# Fitting a nanobody to an Lrp/AsnC family regulator

How does a binder grip a surface where charged, polar and aromatic side chains lie close together? Covering a polar group takes away its water and calls for a replacement partner, while covering a ring calls for a close fit. A largely helical site on an Lrp/AsnC family transcriptional regulator (leucine-responsive regulatory protein) from Aeromonadales poses both problems.

Target sequence: MIDLDTSDLQLLCALRDDCRLSLRDLGEKCSLSAPAVSARIRRLEQAGVIRGYTVTLSDSAFALEVEALIYTKVRFNSIPDYLEYMRSSLAVSSCLKIADEYSYMAIASFKSISQLNNFAMYLEQNFGQSRISIILKKEFINRVPLNFENNCN

The binder is a 119-residue nanobody with binding loops CDR1, CDR2 and CDR3.

Starting sequence: EVQLVESGGGLVQPGGSLRLSCAASGFKFYLYTMSWVRQAPGKGLEWVATISGHGGDIDYVDSVKGRFTISRDNAKKSLYLQMNSLRAEDTAVYYCAKIEGQSISSFYRGQGTLVTVSS

Structure prediction before any mutation:
């Protein structure tokens, strides 16, 4: 496990907010040269602190009108099949094992309530009882867990 | 072992119809989103249509909407593509694809079946 210094934490906070910043812009935010930023990023990637980069996409751009939390009480013998179904399902963005009576929770997006219902009925038919909570608004997501004194301005 | 065997290709005149089939084995077919993809001569792979494991969620590339129909029969472990009003630009090798994740590189495909649309 590598030690994270103040500059590492500042760099990670800047990347969390906008990972498309140039090395120059990151350097200005962190009081580092561009080569120093590059070296630190490479080290953080190699150590597994930065696990990757991705994009966030607008659901409405793809006509995805409803998003839901789908809890499933997956029967023990059905767990491998449930996970394969989730991995193959294009609607599913997240699948989590949780400490609950409903042992798995998925986040999925659909073009309609009918598609959501069909998806949930298929889960009940094949894997176990499901419960749906429709997401009305994402107040915020993917926020880095806290260390205010050291990490972010 | 996962196997996907496409069939039903052939030579057809413009405006004609063909029905492609894909026989699946070696995996629990009903769990998987399936697609048809095609490769025209000298071109890359093009996604054509996708159908969810339950069969209710279907999507098509715009160029085939209204002409092609994807379907599946989970009891027979079979995937189908009904192709109507065929055009010369539909000429391609058509592949049945098993979707294993959301990445475009995360699919398994068969050997393909050639569809030639020519006068």
């Amino acid at each position: 496990m590598i030690d994270l210094d103040t500059s590492d934490l500042q760099l990670l906070c800047a990347l969390r907010d906008d990972c498309r910043l140039s090395l120059r812009d990151l350097g200005e935010k962190c009081s580092l040269s561009a080569p120093a930023v590059s070296a630190r990023i490479r080290r953080l990637e190699q150590a597994g602190v930065i696990r990757g980069y991705t994009v966030t996409l607008s659901d409405s751009a793809f006509a995805l009108e409803v998003e839901a939390l789908i809890y499933t009480k997956v029967r023990f013998n059905s767990i491998p099949d449930y996970l394969e179904y989730m991995r193959s399902s294009l609607a599913v963005s997240s699948c989590l094992k949780i400490a609950d009576e409903y042992s798995y929770m998925a986040i999925a997006s659909f073009k309609s309530i009918s598609q959501l219902n069909n998806f949930a009925m298929y889960l009940e038919q094949n894997f176990g009882q499901s419960r749906i909570s429709i997401i009305l608004k994402k107040e915020f997501i993917n926020r880095v867990p806290l260390n205010f004194e050291n990490n972010c301005n | 072992e996962v196997q996907l065997v496409e069939s039903g290709g052939g030579l057809v005149q413009p405006g004609g119809s063909l029905r492609l089939s894909c026989a699946a084995s070696g995996f629990k077919f009903y769990l998987y989103t399936m697609s048809w993809v095609r490769q025209a001569p000298g071109k890359g792979l093009e996604w054509v249509a996708t159908i969810s494991g339950h069969g209710g969620d279907i999507d098509y590339v715009d160029s085939v909407k209204g002409r092609f129909t994807i379907s599946r029969d989970n009891a027979k472990k079979s995937l189908y593509l009904q192709m109507n009003s065929l055009r010369a630009e539909d000429t391609a090798v058509y592949y049945c694809a098993k979707i294993e994740g959301q990445s475009i590189s995360s699919f398994y495909r068969g050997q393909g079946t050639l569809v030639t649309v020519s006068s």

All structures and outcomes here are computed predictions, not laboratory measurements. Each mutant is built on and compared with the baseline, the best design so far. Numbering is sequential along each chain, and residues belong to the binder unless marked as the target's.

## CDR1 and the neighbouring loops

For predicted binding to the target, T33→V is very harmful. T33 hydrogen-bonds with target S88 and rests against target L90, whereas the mutant cannot be placed reliably. Valine has nearly threonine's shape but no hydroxyl, which suggests that the polar group matters in the starting design.

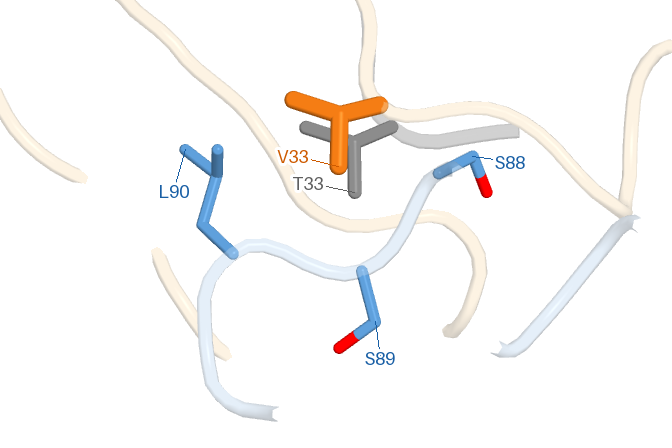
T33→V beside target S88, S89 and L90, with the old side chain gray, the new one orange and target residues blue. Only one of the repeated predictions is pictured each time, with dashes for its possible hydrogen bonds; the text goes by what most predictions agree on, which may be fewer bonds.

With K28→R, Y30→M, Y32→R and D57→N together, predicted binding suffers badly. In the baseline, K28 forms a salt bridge with target D81, Y30 lies against target N126, Y32 hydrogen-bonds to target E84, and D57 meets target Q115. No dependable arrangement emerges for the mutant, and the blame cannot be assigned to any one mutation.

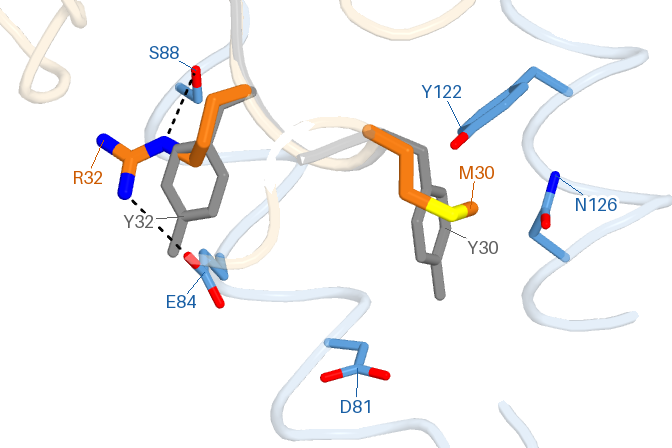
Y32→R and Y30→M near target D81, E84, S88, Y122 and N126.

Once Y30→I is made, the modelled interaction is severely undermined. Y30 contacts target N126 while its backbone hydrogen-bonds to target Y122; with isoleucine, the binder's position becomes uncertain. A side chain that branches next to the backbone may be a poor substitute for a flat ring here.

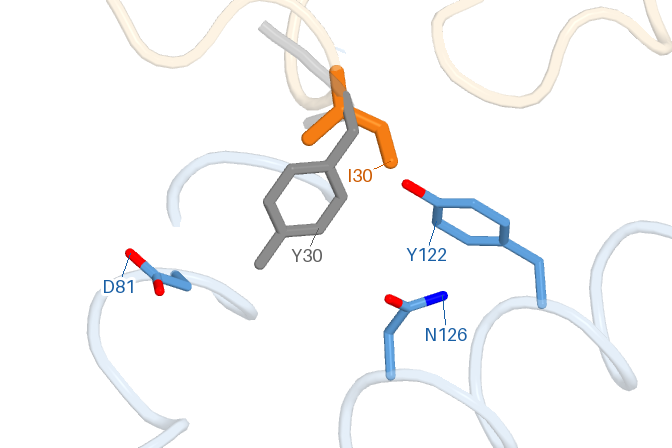
Y30→I with target D81, Y122 and N126.

With D59→N, E100→S, G101→S and Q102→I, the binder is predicted to hold the target far less tightly. These remove the charge that pairs D59 with target K111 and the amide through which Q102 bonds to the backbone of target V92. E100 and G101 have little contact to lose. The mutant has no convincing placement, and the individual effects remain unresolved.

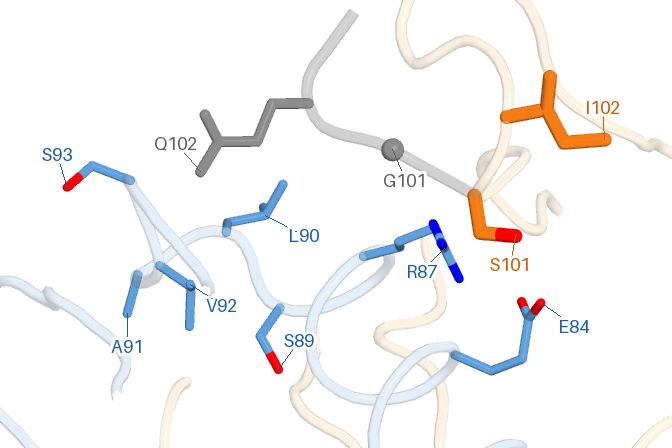
Q102→I and G101→S, laid onto the baseline's pose, near target R87, L90 and V92.

## Around the target's aromatic residues

What G53→A does to predicted binding is improve it greatly. Glycine in CDR2 only grazes target Y122, whereas alanine packs against it, plausibly filling a small gap with its methyl group.

The effects spread. Hydrogen bonds appear between the L31 backbone and target S88, D57 and target N118, and framework residue N74 and target Y122. Meanwhile T33 loses its contacts with target S88 and L90, so these are evidently dispensable in this arrangement. The A53 mutant becomes the baseline.

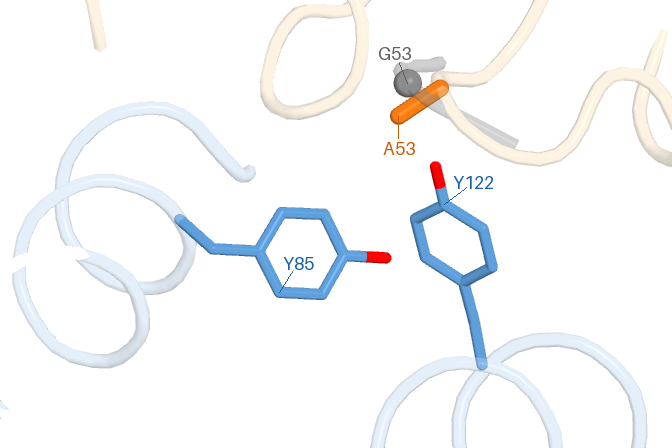
G53→A beside target Y85 and Y122.

For computed binding, L31→N is highly damaging. In CDR1, L31 nestles among target D81, E84, Y85 and F127, but the asparagine mutant finds no reliable fit. A polar amide probably cannot replace leucine's hydrophobic surface against the rings.

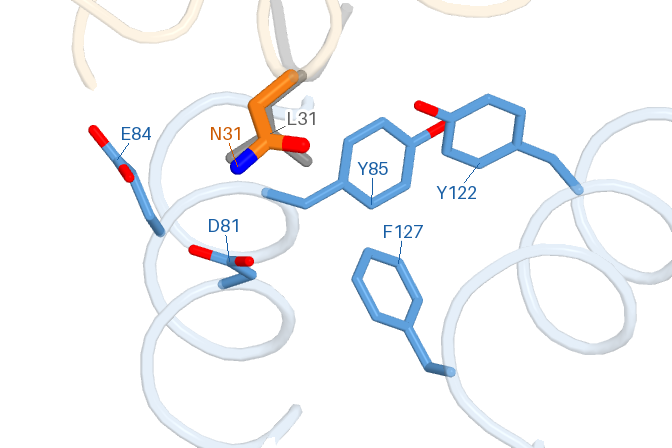
L31→N among target D81, E84, Y85, Y122 and F127.

As for L31→Y, predicted binding suffers just as clearly, and by a wide margin. Leucine's packing and its backbone bond to target S88 again give way to an uncertain complex. Tyrosine offers ample nonpolar surface, so size and shape seem to matter alongside hydrophobicity.

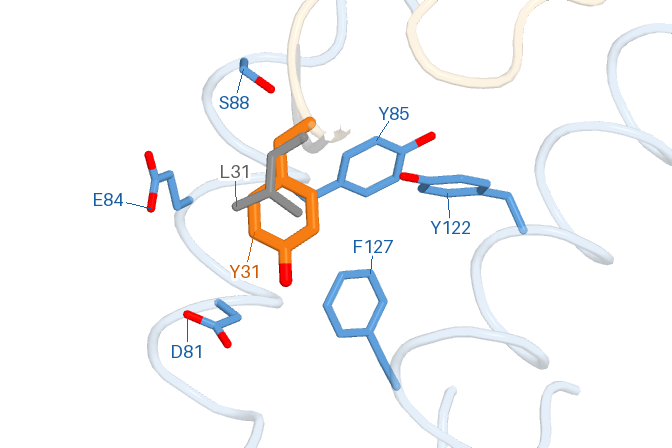
L31→Y among target D81, E84, Y85, S88 and F127.

Once A53→D is made, the predicted interaction is weakened. Aspartate keeps alanine's contact with target Y122 and adds packing and a hydrogen bond to target Y85. Extra contacts need not mean a better design: stripping water from a carboxylate beside these rings may cost more than the bond repays.

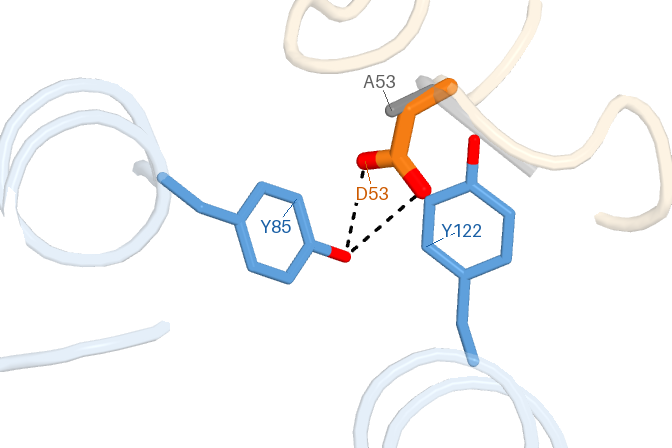
A53→D beside target Y85 and Y122.

With Y30→V, A53→Y, D57→H and G101→E, the binder is expected to bind much less tightly. The mutations replace Y30, now hydrogen-bonded to target D81, and D57, bonded to target N118. They also enlarge A53 beside target Y122 and add charge where G101 skims target R87, S88 and L90. Crowding at position 53 is plausible, but the mutant's placement is unreliable and no cause is isolated.

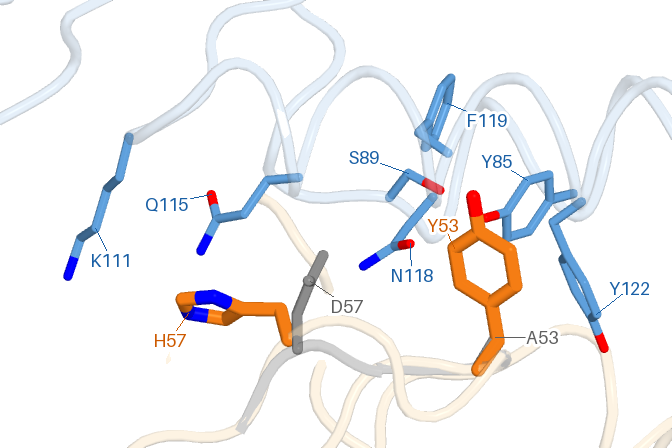
A53→Y and D57→H, laid onto the baseline's pose, near target Y85, Q115, N118 and Y122.

The effect of H54→M on predicted binding is to reduce it sharply. H54 sits against target N118 and Y122, while methionine leaves the complex poorly defined. Its long nonpolar chain may suit this partly polar spot less well.

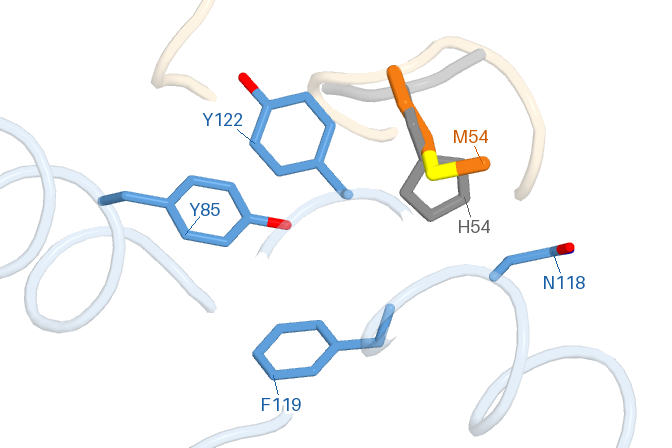
H54→M near target Y85, N118, F119 and Y122.

For modelled binding, the combination of L31→I, G56→R, G101→A and Q102→P is very harmful. I31 retains contact with target D81, E84 and Y85 but loses target F127 and the backbone bond to target S88. P102 gives up the bond to target V92, and N74 its bond to target Y122. New packing by R56 on target N118 and A101 on target S88 apparently cannot compensate, though no single mutation can be blamed.

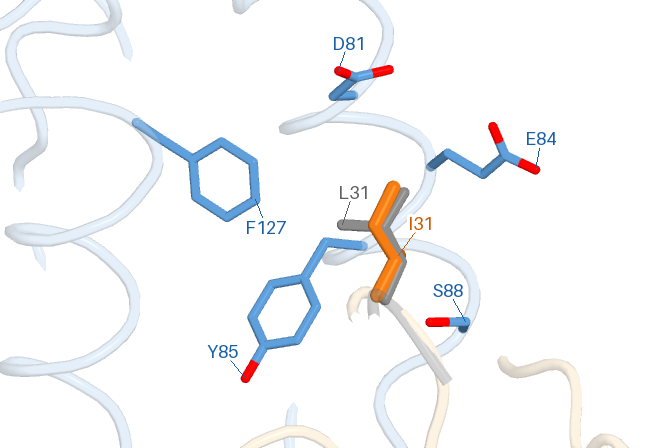
L31→I among target D81, E84, Y85, S88 and F127.

## CDR2 along the target's polar side chains

In the case of D59→Y, predicted binding is essentially unaffected. A salt bridge with target K111 is exchanged for a hydrogen bond to target Q115, apparently an even trade. The baseline keeps D59.

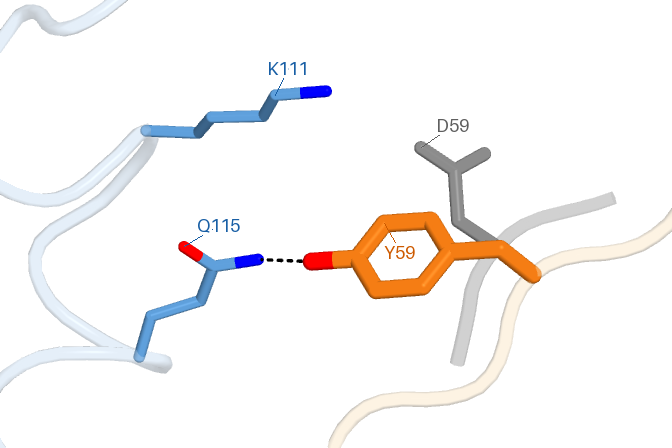
D59→Y with target K111 and Q115.

Once H54→F is made, the computed interaction is greatly undermined. Phenylalanine still lies against target N118 and Y122, but Y30 loses contact with target N126 and N74 loses its bond to target Y122. As with methionine, a bulky nonpolar group seems unsuitable, perhaps because it shifts the surrounding interface.

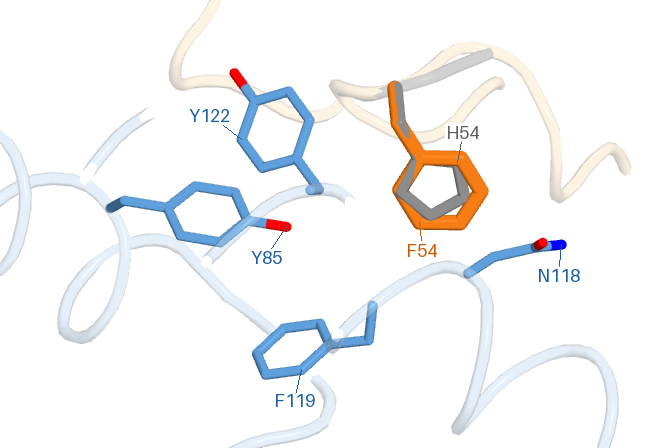
H54→F near target Y85, N118, F119 and Y122.

With G56→L, the binder is predicted to bind more tightly. Glycine scarcely reaches target N118, whereas leucine settles against it, probably extending the contact surface. Even a polar residue can offer somewhere to pack. L56 joins A53 in the baseline.

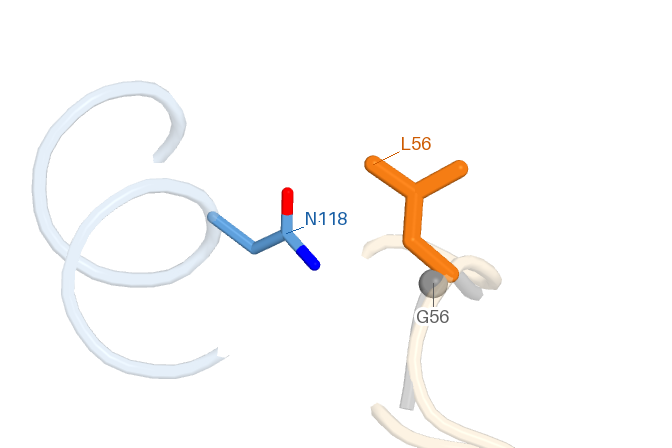
G56→L beside target N118.

What D57→Q does to expected binding is reduce it substantially. Glutamine preserves the contact with target Q115 but loses the hydrogen bond to target N118. That bond may depend on aspartate's shorter reach, its charge, or both.

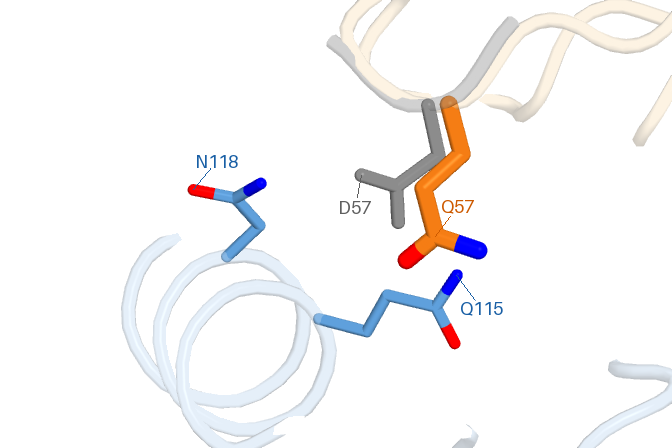
D57→Q with target Q115 and N118.

## Across the loops to CDR3

For predicted binding, the combination of Y30→H, H54→S, I58→T and Q102→G is beneficial. H30 keeps the backbone bond to target Y122 while giving up tyrosine's contacts with target D81 and N126. S54 still touches target Y122 but leaves target N118, and position 58 makes no lasting contact before or after.

Q102 by now only brushes target L90, whereas G102 forms a backbone-to-backbone hydrogen bond with target R87, perhaps helped by glycine's flexibility. T33 regains its contacts with target S88 and L90 as the L31 backbone releases target S88. All four mutations enter the baseline, and the credit belongs to the set.

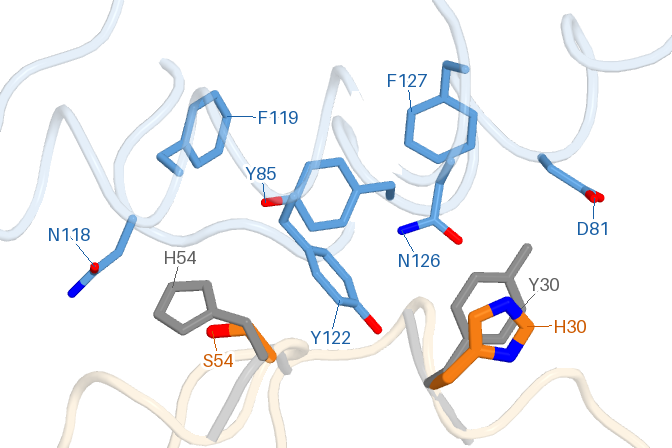
Y30→H and H54→S near target D81, Y85, N118, Y122 and N126.

As for S105→L, predicted binding is about the same. Neither residue at this CDR3 position steadily touches the target, so the added hydrophobic surface presumably has nothing to cover. S105 stays.

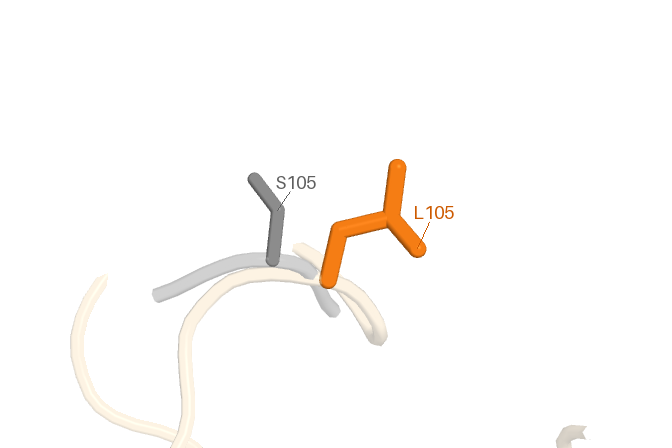
S105→L, with no target residue close enough to be drawn.

## The interface as a whole

The best design carries Y30→H, G53→A, H54→S, G56→L, I58→T and Q102→G. It is predicted to bind far better than the starting nanobody, with a confidently modelled interface.

Final sequence: EVQLVESGGGLVQPGGSLRLSCAASGFKFHLYTMSWVRQAPGKGLEWVATISASGLDTDYVDSVKGRFTISRDNAKKSLYLQMNSLRAEDTAVYYCAKIEGGSISSFYRGQGTLVTVSS

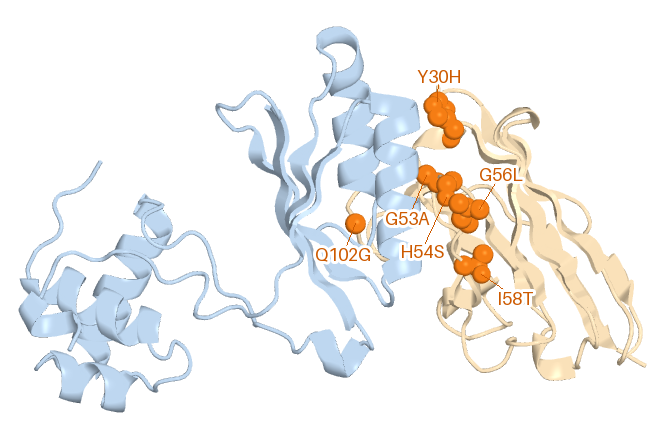
The final complex, with the target pale blue, the binder pale orange and side chains that differ from the start as orange spheres.

The predictions favor closely fitted nonpolar side chains against the target's rings: leucine at 31 against target Y85 and F127, and alanine at 53 against target Y85 and Y122. Leucine at 56 extends the packing to target N118.

Around these, they favor keeping polar partners, especially T33 for target S88 and D57 for target N118. K28 pairs with target D81, Y32 with target E84 and the I99 backbone with target S88, though none is tested alone. H30, S54, T58 and G102 are favored as a group, while position 59 accepts aspartate or tyrosine.

The predictions argue against asparagine or tyrosine at 31, aspartate at 53, bulky nonpolar residues at 54, isoleucine at 30, valine at 33 and glutamine at 57. On this surface, they favor adding nonpolar bulk where CDR2 almost touches the target, while preserving the side chains that already fit.